Client: A tryptophan on a loop stands out at this site on an aldo/keto reductase from Alphaproteobacteria. I have a 93-residue minibinder for it.

Target: MSPPNKGTDMDPKSEITLHTGKKMPVLGLGTWQLTNDTAGTVAAALELGYAMIDTSGDYGTQPGIADGINRSGIERADFFLVTKVEETDDAYLATRKNLDELRLDYADLMLIHRPPRAGAGEDLWQGLIRAKEDGLAKDIGVSNYSIDLIDALIEATDEVPTVNQIEWSPFGYSDGMMRYAQEKKIVIQAYSPLTRTRRLRDETLAGIAAKYRKSPAQVLIRWNLQRGSAPLPKANQRQHLEENIAVFDFDIGEEDLETLNRLNERYSSLGTLPYI

Starting binder: GPPTPEEQRAINEEVIRKTQESKEAKRGKLADLYRMLAELKAEKQAVSDAGGGSPEAKAEKADLQEQINGTQPQIAFIKEELARLDPLEAAAQ

This is the structural model for those sequences.
């Protein structure tokens, strides 16, 4: 009998150590547009072993997420909650509003959702630093930030984001951003890792998926895990929740990873990437 | 102590400015959602136009329909948020 896939020394409860010393799960549930039975879907994901939930106040889904967490009966320490403040918010007040909607005392990670129209959001970042100091957020990070914008926050505050949450897949990523994040010990959280289905029929991807007896979606999620990012796939149906977490029983070989890396066309399903 | 009349005017002007910035950001989000909705509908129609009876085409249309269904409540939510900001701005004027 072959041993289990050795490249899967990860499981759904595996964690990445953030530069603060705190731990973050390697895989999470994205909840953007998770509007058909939000509570039931969140509860099902937690039952299936998802340990991280990503949300934002501007999604309109946070009360339903709170209901799903409550229905599941999961202990607060057994899941990792990510939410976000908007670029025009007072970050401290928005942090409290998010926690009220989620019915939680703290978030594990609080992000600036996107940079403001001008500047790097130094006031927003100061508000999140204060939220962290007050125990409302365990860690803080950014989303949709370029290297220059992150550098500006660090220069102004001496506080390095733990995470940059950005669109990230074999079809659209940046070696420069990846090297920068590695150097600063910033973890990339990958949103839209499934390209909103627009690239699931790519022939190269399909051929690799067939080789491993997996779906194209599973290969895209696994690529993220093996490259050191934390993917946040979304699914409204239990079958897709099950599929998206069944990514810990195989390992993509180095040649196939290089082939996937070459698919990079700087694709963005939402329009703009912060590293182009 | 309480703000002077000049300090109160500056406070009110800052509330107006911040509210206008928030409304403009939300209008931008709304425009993006409408563009996304139109693109999803066009893409679904294109699958139908290309002979959309195969199991693969039906699955693709179902995925697109799920995205359409998820986008419309977001549009409604952002519209509600915009409407909530109108009286806040008027009160500061």
């Amino acid at each position: 009998m072959s041993p289990p896939n050795k490249g899967t020394d990860m499981d759904p409860k595996s964690e990445i150590t953030l530069h603060t010393g705190k731990k973050m799960p390697v895989l999470g549930l994205g909840t953007w547009q998770l509007t058909n039975d939000t509570a039931g879907t969140v509860a099902a994901a937690l039952e299936l072993g998802y340990a991280m939930i990503d949300t934002s106040g501007d999604y309109g889904t946070q009360p339903g997420i709170a209901d799903g967490i409550n229905r599941s009966g999961i202990e607060r320490a057994d899941f990792f909650l990510v939410t976000k403040v908007e670029e025009t918010d007072d970050a401290y007040l928005a942090t409290r509003k998010n926690l009220d909607e989620l019915r939680l005392d703290y978030a594990d990670l609080m992000l600036i959702h996107r940079p403001p129209r001008a500047g790097a959001g130094e006031d927003l970042w100061q508000g999140l630093i204060r939220a962290k100091e007050d125990g409302l957020a365990k860690d803080i990070g950014v989303s949709n930030y370029s290297i220059d914008l992150i550098d500006a926050l660090i220069e102004a505050t001496d506080e390095v984001p733990t995470v940059n949450q950005i669109e990230w897949s074999p079809f659209g990523y940046s070696d420069g951003m990846m090297r920068y994040a590695q150097e600063k010990k910033i973890v990339i959280q990958a949103y839209s890792p499934l390209t909103r289905t627009r690239r699931l029929r790519d022939e190269t991807l399909a051929g690799i998926a067939a080789k491993y007896r997996k779906s194209p979606a599973q290969v895209l999620i696994r690529w993220n895990l093996q490259r050191g990012s934390a993917p946040l796939p979304k699914a409204n149906q239990r079958q897709h929740l099950e599929e998206n977490i069944a990514v810990f029983d195989f390992d993509i070989g180095e040649e196939d990873l290089e082939t996937l890396n070459r698919l990079n066309e700087r694709y963005s399903s939402l329009g703009t990437l912060p590293y182009i | 102590g309480p703000p002077t009349p000049e300090e109160q005017r500056a406070i009110n002007e800052e509330v107006i400015r911040k509210t206008q910035e928030s409304k403009e950001a939300k209008r931008g989000k709304l425009a993006d959602l409408y563009r996304m909705l139109a693109e999803l509908k066009a893409e679904k129609q294109a699958v139908s136009d290309a002979g959309g009876g195969s199991p693969e085409a039906k699955a693709e249309k179902a995925d697109l329909q799920e995205q359409i269904n998820g986008t419309q409540p977001q549009i409604a939510f952002i519209k509600e948020e915009l409407a909530r900001l109108d009286p806040l701005e008027a009160a500061a004027q």

Consultant: That is the target's Trp32, and the binder's Met36 and Gln74 lie against it, from helix 1 and helix 2 respectively. Every structure and outcome I describe is a model's prediction, plausible but not checked by measurement.

Client: Should I expect Leu33Lys with Glu66Val to boost binding?

Consultant: No, expect a steep decline. Glu66 hydrogen-bonds to the target's Asn236, which valine's side chain cannot do, while Leu33 has no lasting target contact. The model cannot place this variant reliably, so the cause stays uncertain.

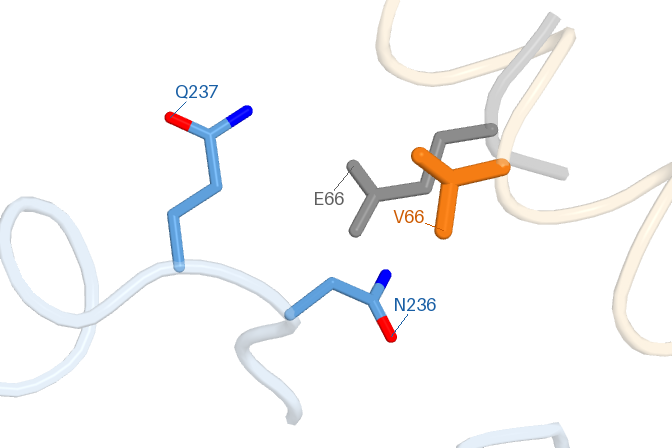
Glu66Val near the target's Asn236 and Gln237, with the old side chain gray, the new one orange and target residues blue. Dashes in these pictures mark polar contacts in a single prediction; the text goes by what most predictions agree on, which may be fewer bonds.

Client: Is binding gained or reduced with Ser22Tyr and Gln67Tyr?

Consultant: Greatly reduced, the model predicts. Gln67 hydrogen-bonds to the target's Arg198 and Arg196 backbone; tyrosine instead leans on the target's Lys234. The binder's Glu43 also loses its salt bridge to Arg198, while Tyr22 only grazes the target. Lost polar pairing may be responsible.

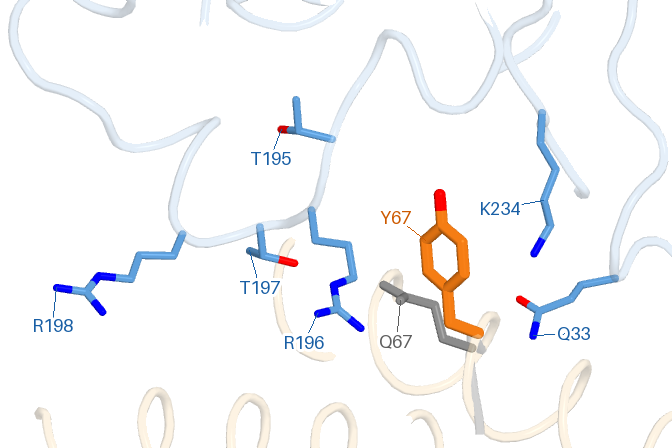
Gln67Tyr among the target's Arg196, Arg198 and Lys234.

Client: How does the Leu33Phe, Asp63Val variant stack up against the best design so far?

Consultant: Behind it in predicted binding. Phe33 reaches the target's Trp32, but the binder's Glu66 lets go of Asn236. Position 63 skims the target's Thr197 either way, though losing its acid may be unhelpful on this arginine-rich loop.

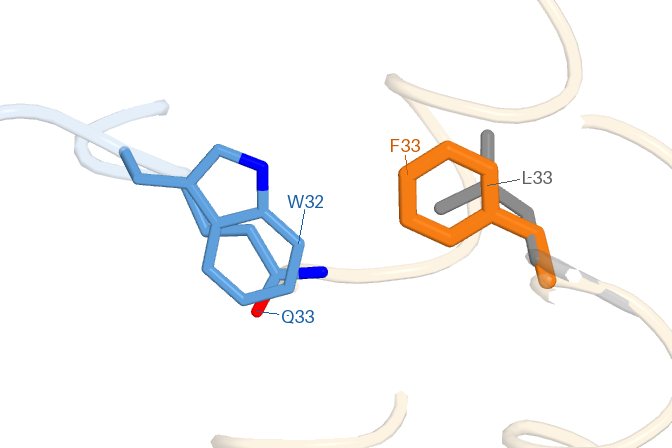
Leu33Phe beside the target's Trp32 and Gln33.

Client: Were the binder to carry Glu43Val, Glu56Gly and Leu64Val, how would it fare?

Consultant: Likely on par with the best design so far. Glu43's salt bridge to the target's Arg198 goes, as do Glu56's backbone hydrogen bond to Arg201 and Leu64's faint touch on Arg198. The binder's Glu60 settles against Arg201, perhaps compensating.

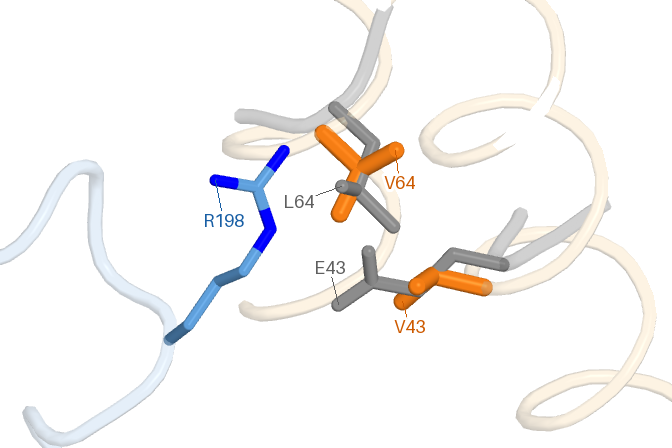
Glu43Val and Leu64Val near the target's Arg198.

Client: If we make Glu56Asp, Glu66Tyr and Glu81Asp, do we lose affinity?

Consultant: Yes, predicted affinity falls sharply. The shorter acids lose touch with the target's Arg201 and Lys97. Tyr66 hydrogen-bonds to the target's Asn236 backbone, but the binder's Gln67 and Gln74 lose their bonds to Arg198 and Gln33. The bulky ring may be shifting helix 2. We still have the starting design.

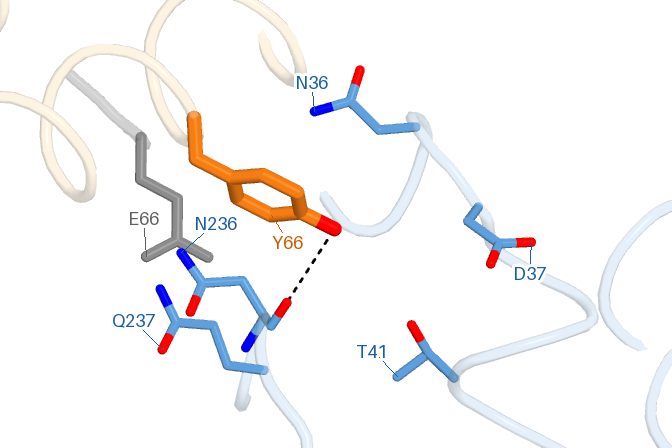
Glu66Tyr beside the target's Asn236 and Gln237.

Client: Should I expect Ser22Ala with Leu40Asp to boost binding?

Consultant: Yes, a boost is likely. Leu40, in helix 1, only brushes the target's Arg198, whereas aspartate forms salt bridges with Arg196 and Arg198. The binder's Asp63 also pairs with Arg201. Position 22 stays marginal, so matching charge is the probable explanation, though untested alone. Both mutations carry forward.

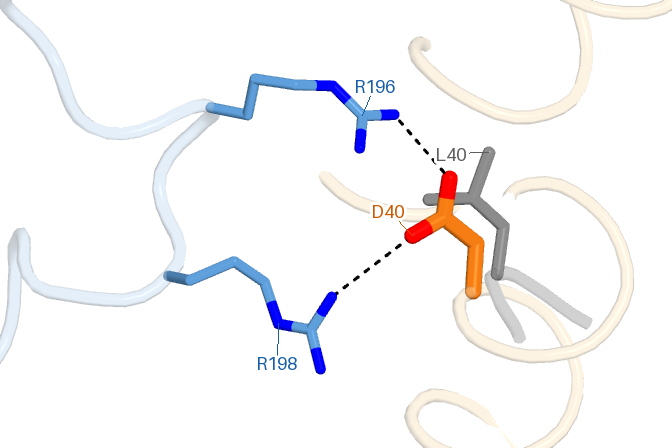
Leu40Asp with the target's Arg196 and Arg198.

Client: Is binding gained or reduced with Gly28Glu, Glu66Asp and Thr71Asp?

Consultant: Neither; it's about unchanged in the model. Glu28 gains a salt bridge to the target's Arg117, and Asp71 adds one to Arg196 while retaining threonine's hydrogen bond to Gln33. However, Asp66 drops the bond to Asn236, and the binder's Gln74 changes partners. Gains and losses may cancel.

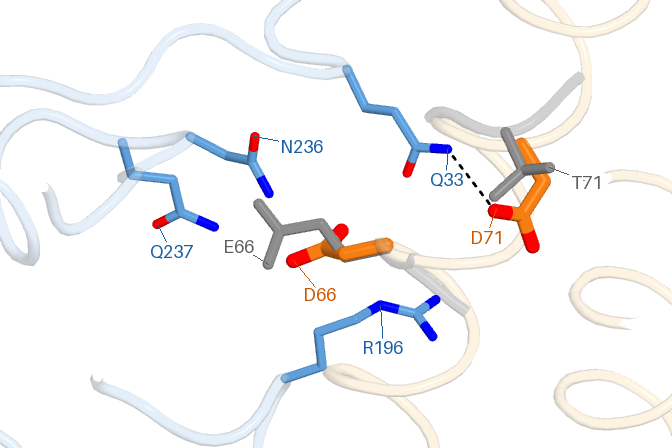
Glu66Asp and Thr71Asp with the target's Gln33, Arg196 and Asn236.

Client: How does the Ala25Lys, Glu43Pro variant stack up?

Consultant: Far behind the best design so far, by prediction. Lys25 forms salt bridges with the target's Glu86 and Glu87, which alanine cannot, but sits near the like-charged Arg114. Pro43 abandons the target's Arg198. Since the variant with valine there holds level, I suspect proline distorts helix 1, or the lysine is repelled.

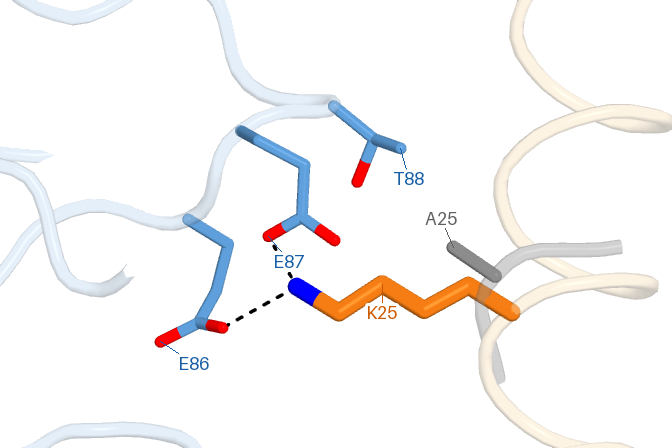
Ala25Lys near the target's Glu86, Glu87 and Thr88.

Client: Were the binder to carry Lys29Tyr and Asp63His, how would it fare?

Consultant: Likely worse than the best design so far. Tyr29 trades lysine's salt bridges with the target's Asp58 and Glu86 for a hydrogen bond to Trp32. His63 reaches the target's His240 but gives up the salt bridge to Arg201. Either the large ring or the missing acid could be responsible.

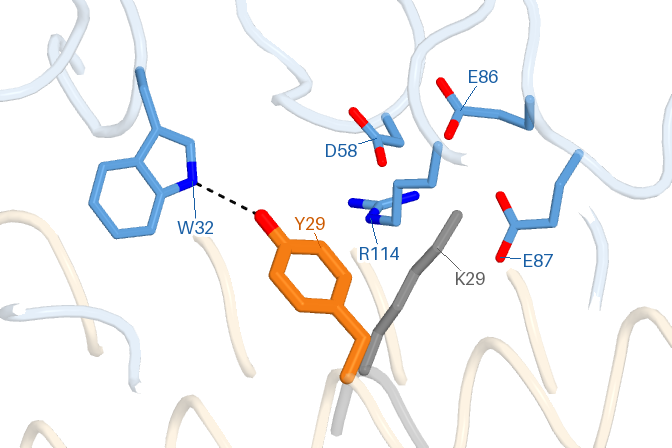
Lys29Tyr among the target's Trp32, Asp58, Glu86 and Arg114.

Client: If we make Ala22Asp, Asp40Glu and Pro73His, do we lose affinity?

Consultant: No, predicted affinity is roughly kept. Asp22 gains a hydrogen bond to the target's Thr88, and His73 rests on Thr35 as proline does. The longer Glu40 holds the target's Arg196 but loses Arg198, so this looks like an even trade.

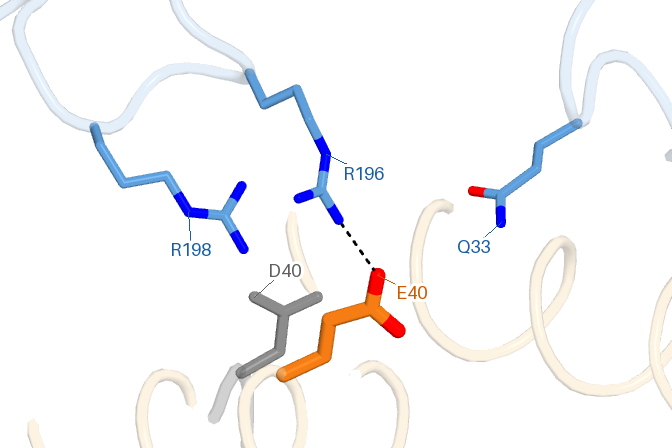
Asp40Glu with the target's Arg196 and Arg198.

Client: Should I expect Glu21Asp with Arg35Ala to boost binding?

Consultant: No, expect little change. Either acid at 21 just skirts the target's Thr88. Alanine removes the hydrogen bond from the binder's Arg35 to the target's Leu270 backbone, which appears dispensable.

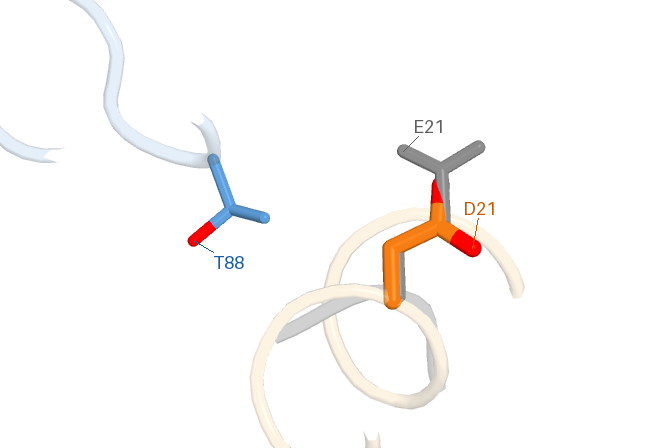
Glu21Asp near the target's Thr88.

Client: Is binding gained or reduced with Glu21Arg and Glu56Ser?

Consultant: Neither, according to the model. Before and after, these positions make only glancing contact with the target's Thr88 and Arg201 respectively. That is presumably why even a charge reversal is tolerated.

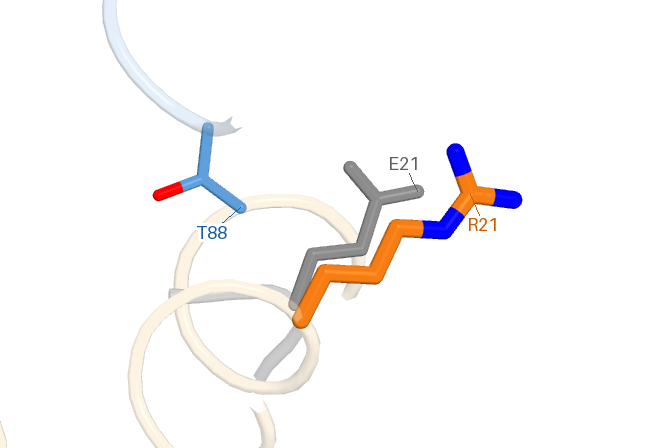
Glu21Arg near the target's Thr88.

Client: How does the Glu43Trp, Glu60Gln variant stack up?

Consultant: Roughly level in predicted binding. Tryptophan lies against the target's Arg198 as glutamate does, with no evident benefit from its size. Gln60 draws back from the target's Arg201, and the binder's Asp63 loses its salt bridge there, apparently at little cost.

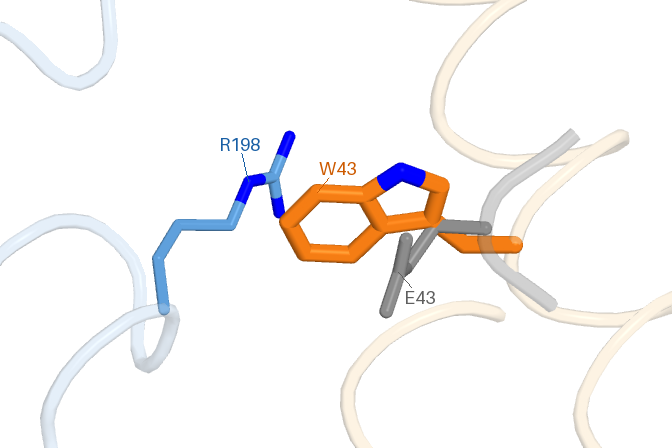
Glu43Trp beside the target's Arg198.

Client: Were the binder to carry Lys29Leu, Met36Phe and Glu66Asp, how would it fare?

Consultant: Likely better than the best design so far. Leu29 gives up lysine's salt bridges but nestles against the target's Asp58, with no positive charge near Arg114. Tyrosine also removes that charge, so leucine's smaller size may matter. Phe36 takes over methionine's contacts with the target's Trp32 and Leu270, where a flat ring plausibly fits better. Asp66 loses the hydrogen bond to Asn236. No mutation can be credited alone, and all three carry forward.

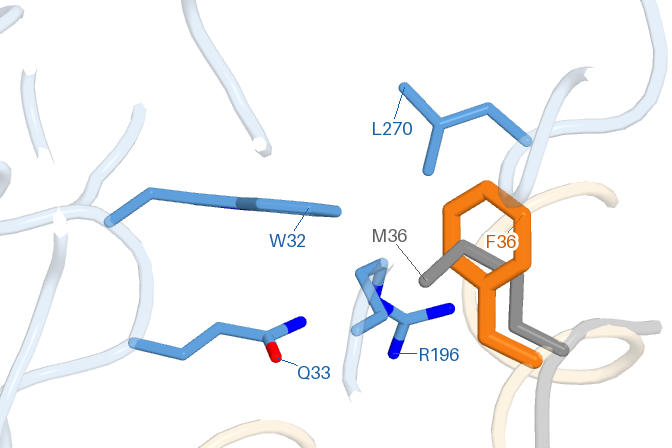
Met36Phe among the target's Trp32, Arg196 and Leu270.

Client: If we make Gln67Asp and Pro73Asp, do we lose affinity?

Consultant: No, we are predicted to gain it. Position 67 moves from the target's Arg196 to lie against Gln33 and form a salt bridge with Lys234. Asp73 keeps proline's contact with the target's Thr35 and adds a hydrogen bond. The binder's Phe36 and Glu39 now engage Arg196. Short acids seem to suit these polar and basic partners, and both carry forward.

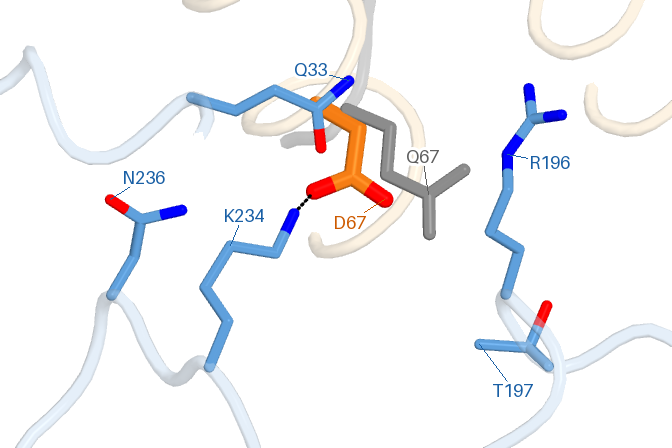
Gln67Asp with the target's Gln33, Arg196 and Lys234.

Client: Should I expect Glu60Gln with Asp66Thr to boost binding?

Consultant: No, expect much the same binding. Gln60 forfeits the salt bridge to the target's Arg201. Thr66 stays against the target's Asn236 but loses the hydrogen bond that aspartate now makes to Gln237. Neither charge seems essential.

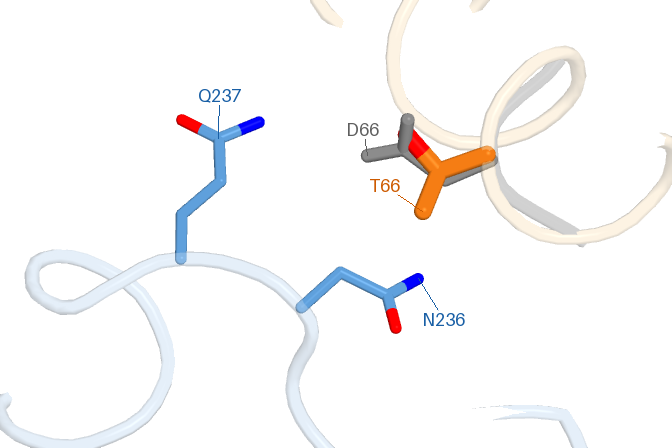
Asp66Thr beside the target's Asn236 and Gln237.

Client: Is binding gained or reduced with Glu24Gln and Asp66Ser?

Consultant: Neither; the prediction hardly moves. Gln24 loses the salt bridge to the target's Arg117, and Ser66 hydrogen-bonds to Asn236 instead of Gln237. A small polar side chain appears sufficient at 66.

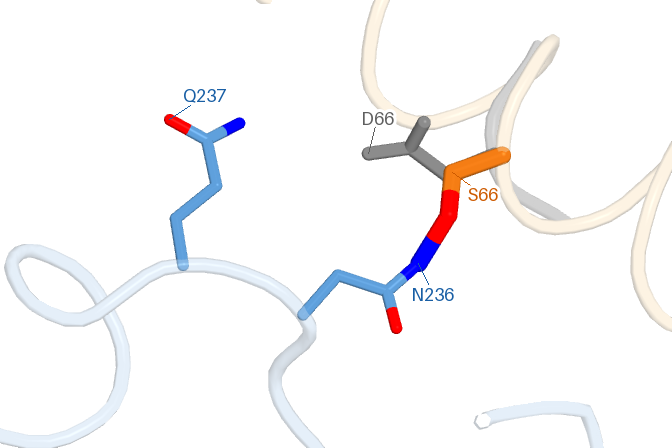
Asp66Ser beside the target's Asn236 and Gln237.

Client: Which design comes out best overall?

Consultant: The one carrying Ser22Ala, Lys29Leu, Met36Phe, Leu40Asp, Glu66Asp, Gln67Asp and Pro73Asp. It is predicted to bind far better than the start, and the model is confident of its interface.

Final binder: GPPTPEEQRAINEEVIRKTQEAKEAKRGLLADLYRFLAEDKAEKQAVSDAGGGSPEAKAEKADLQDDINGTQDQIAFIKEELARLDPLEAAAQ

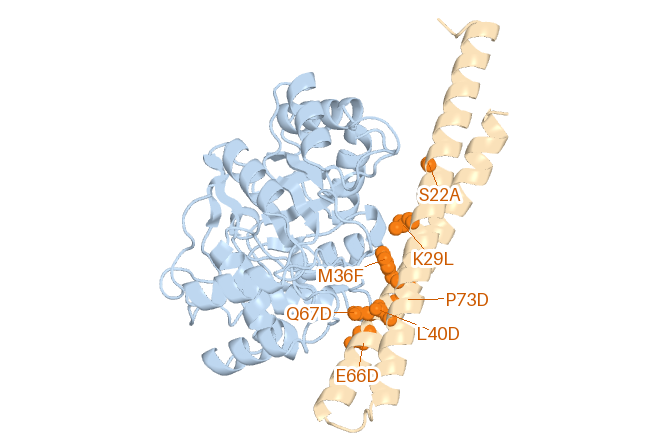
The final complex, with the target pale blue, the binder pale orange and the side chains that differ from the start as orange spheres.

Client: So what does this target want from a binder?

Consultant: The predictions favor acids facing its basic residues, with nonpolar contact around Trp32. In helix 1, that means Asp40 meeting the target's Arg196 and Arg198, supported by Glu39, with Phe36 against Trp32 and Leu270, and Leu29 against Asp58. In helix 2, it means Asp67 for the target's Lys234, Asp73 for Thr35, and a modest polar residue at 66 beside Asn236. The binder's Thr71, Gln74 and Phe77 complete the interface, the first two bonding to the target's Gln33 and Trp32, and the last lying over Asp58 and Gly60.

Binder positions 21, 24 and 60 look forgiving, and extra salt bridges do not guarantee a predicted gain. The predictions disfavor variants with tyrosine at 22, 29, 66 or 67, valine at 66, lysine at 25, proline at 43, or replacements for Leu33 or Asp63. Each of those comes with other mutations, so treat them as cautions rather than individual verdicts.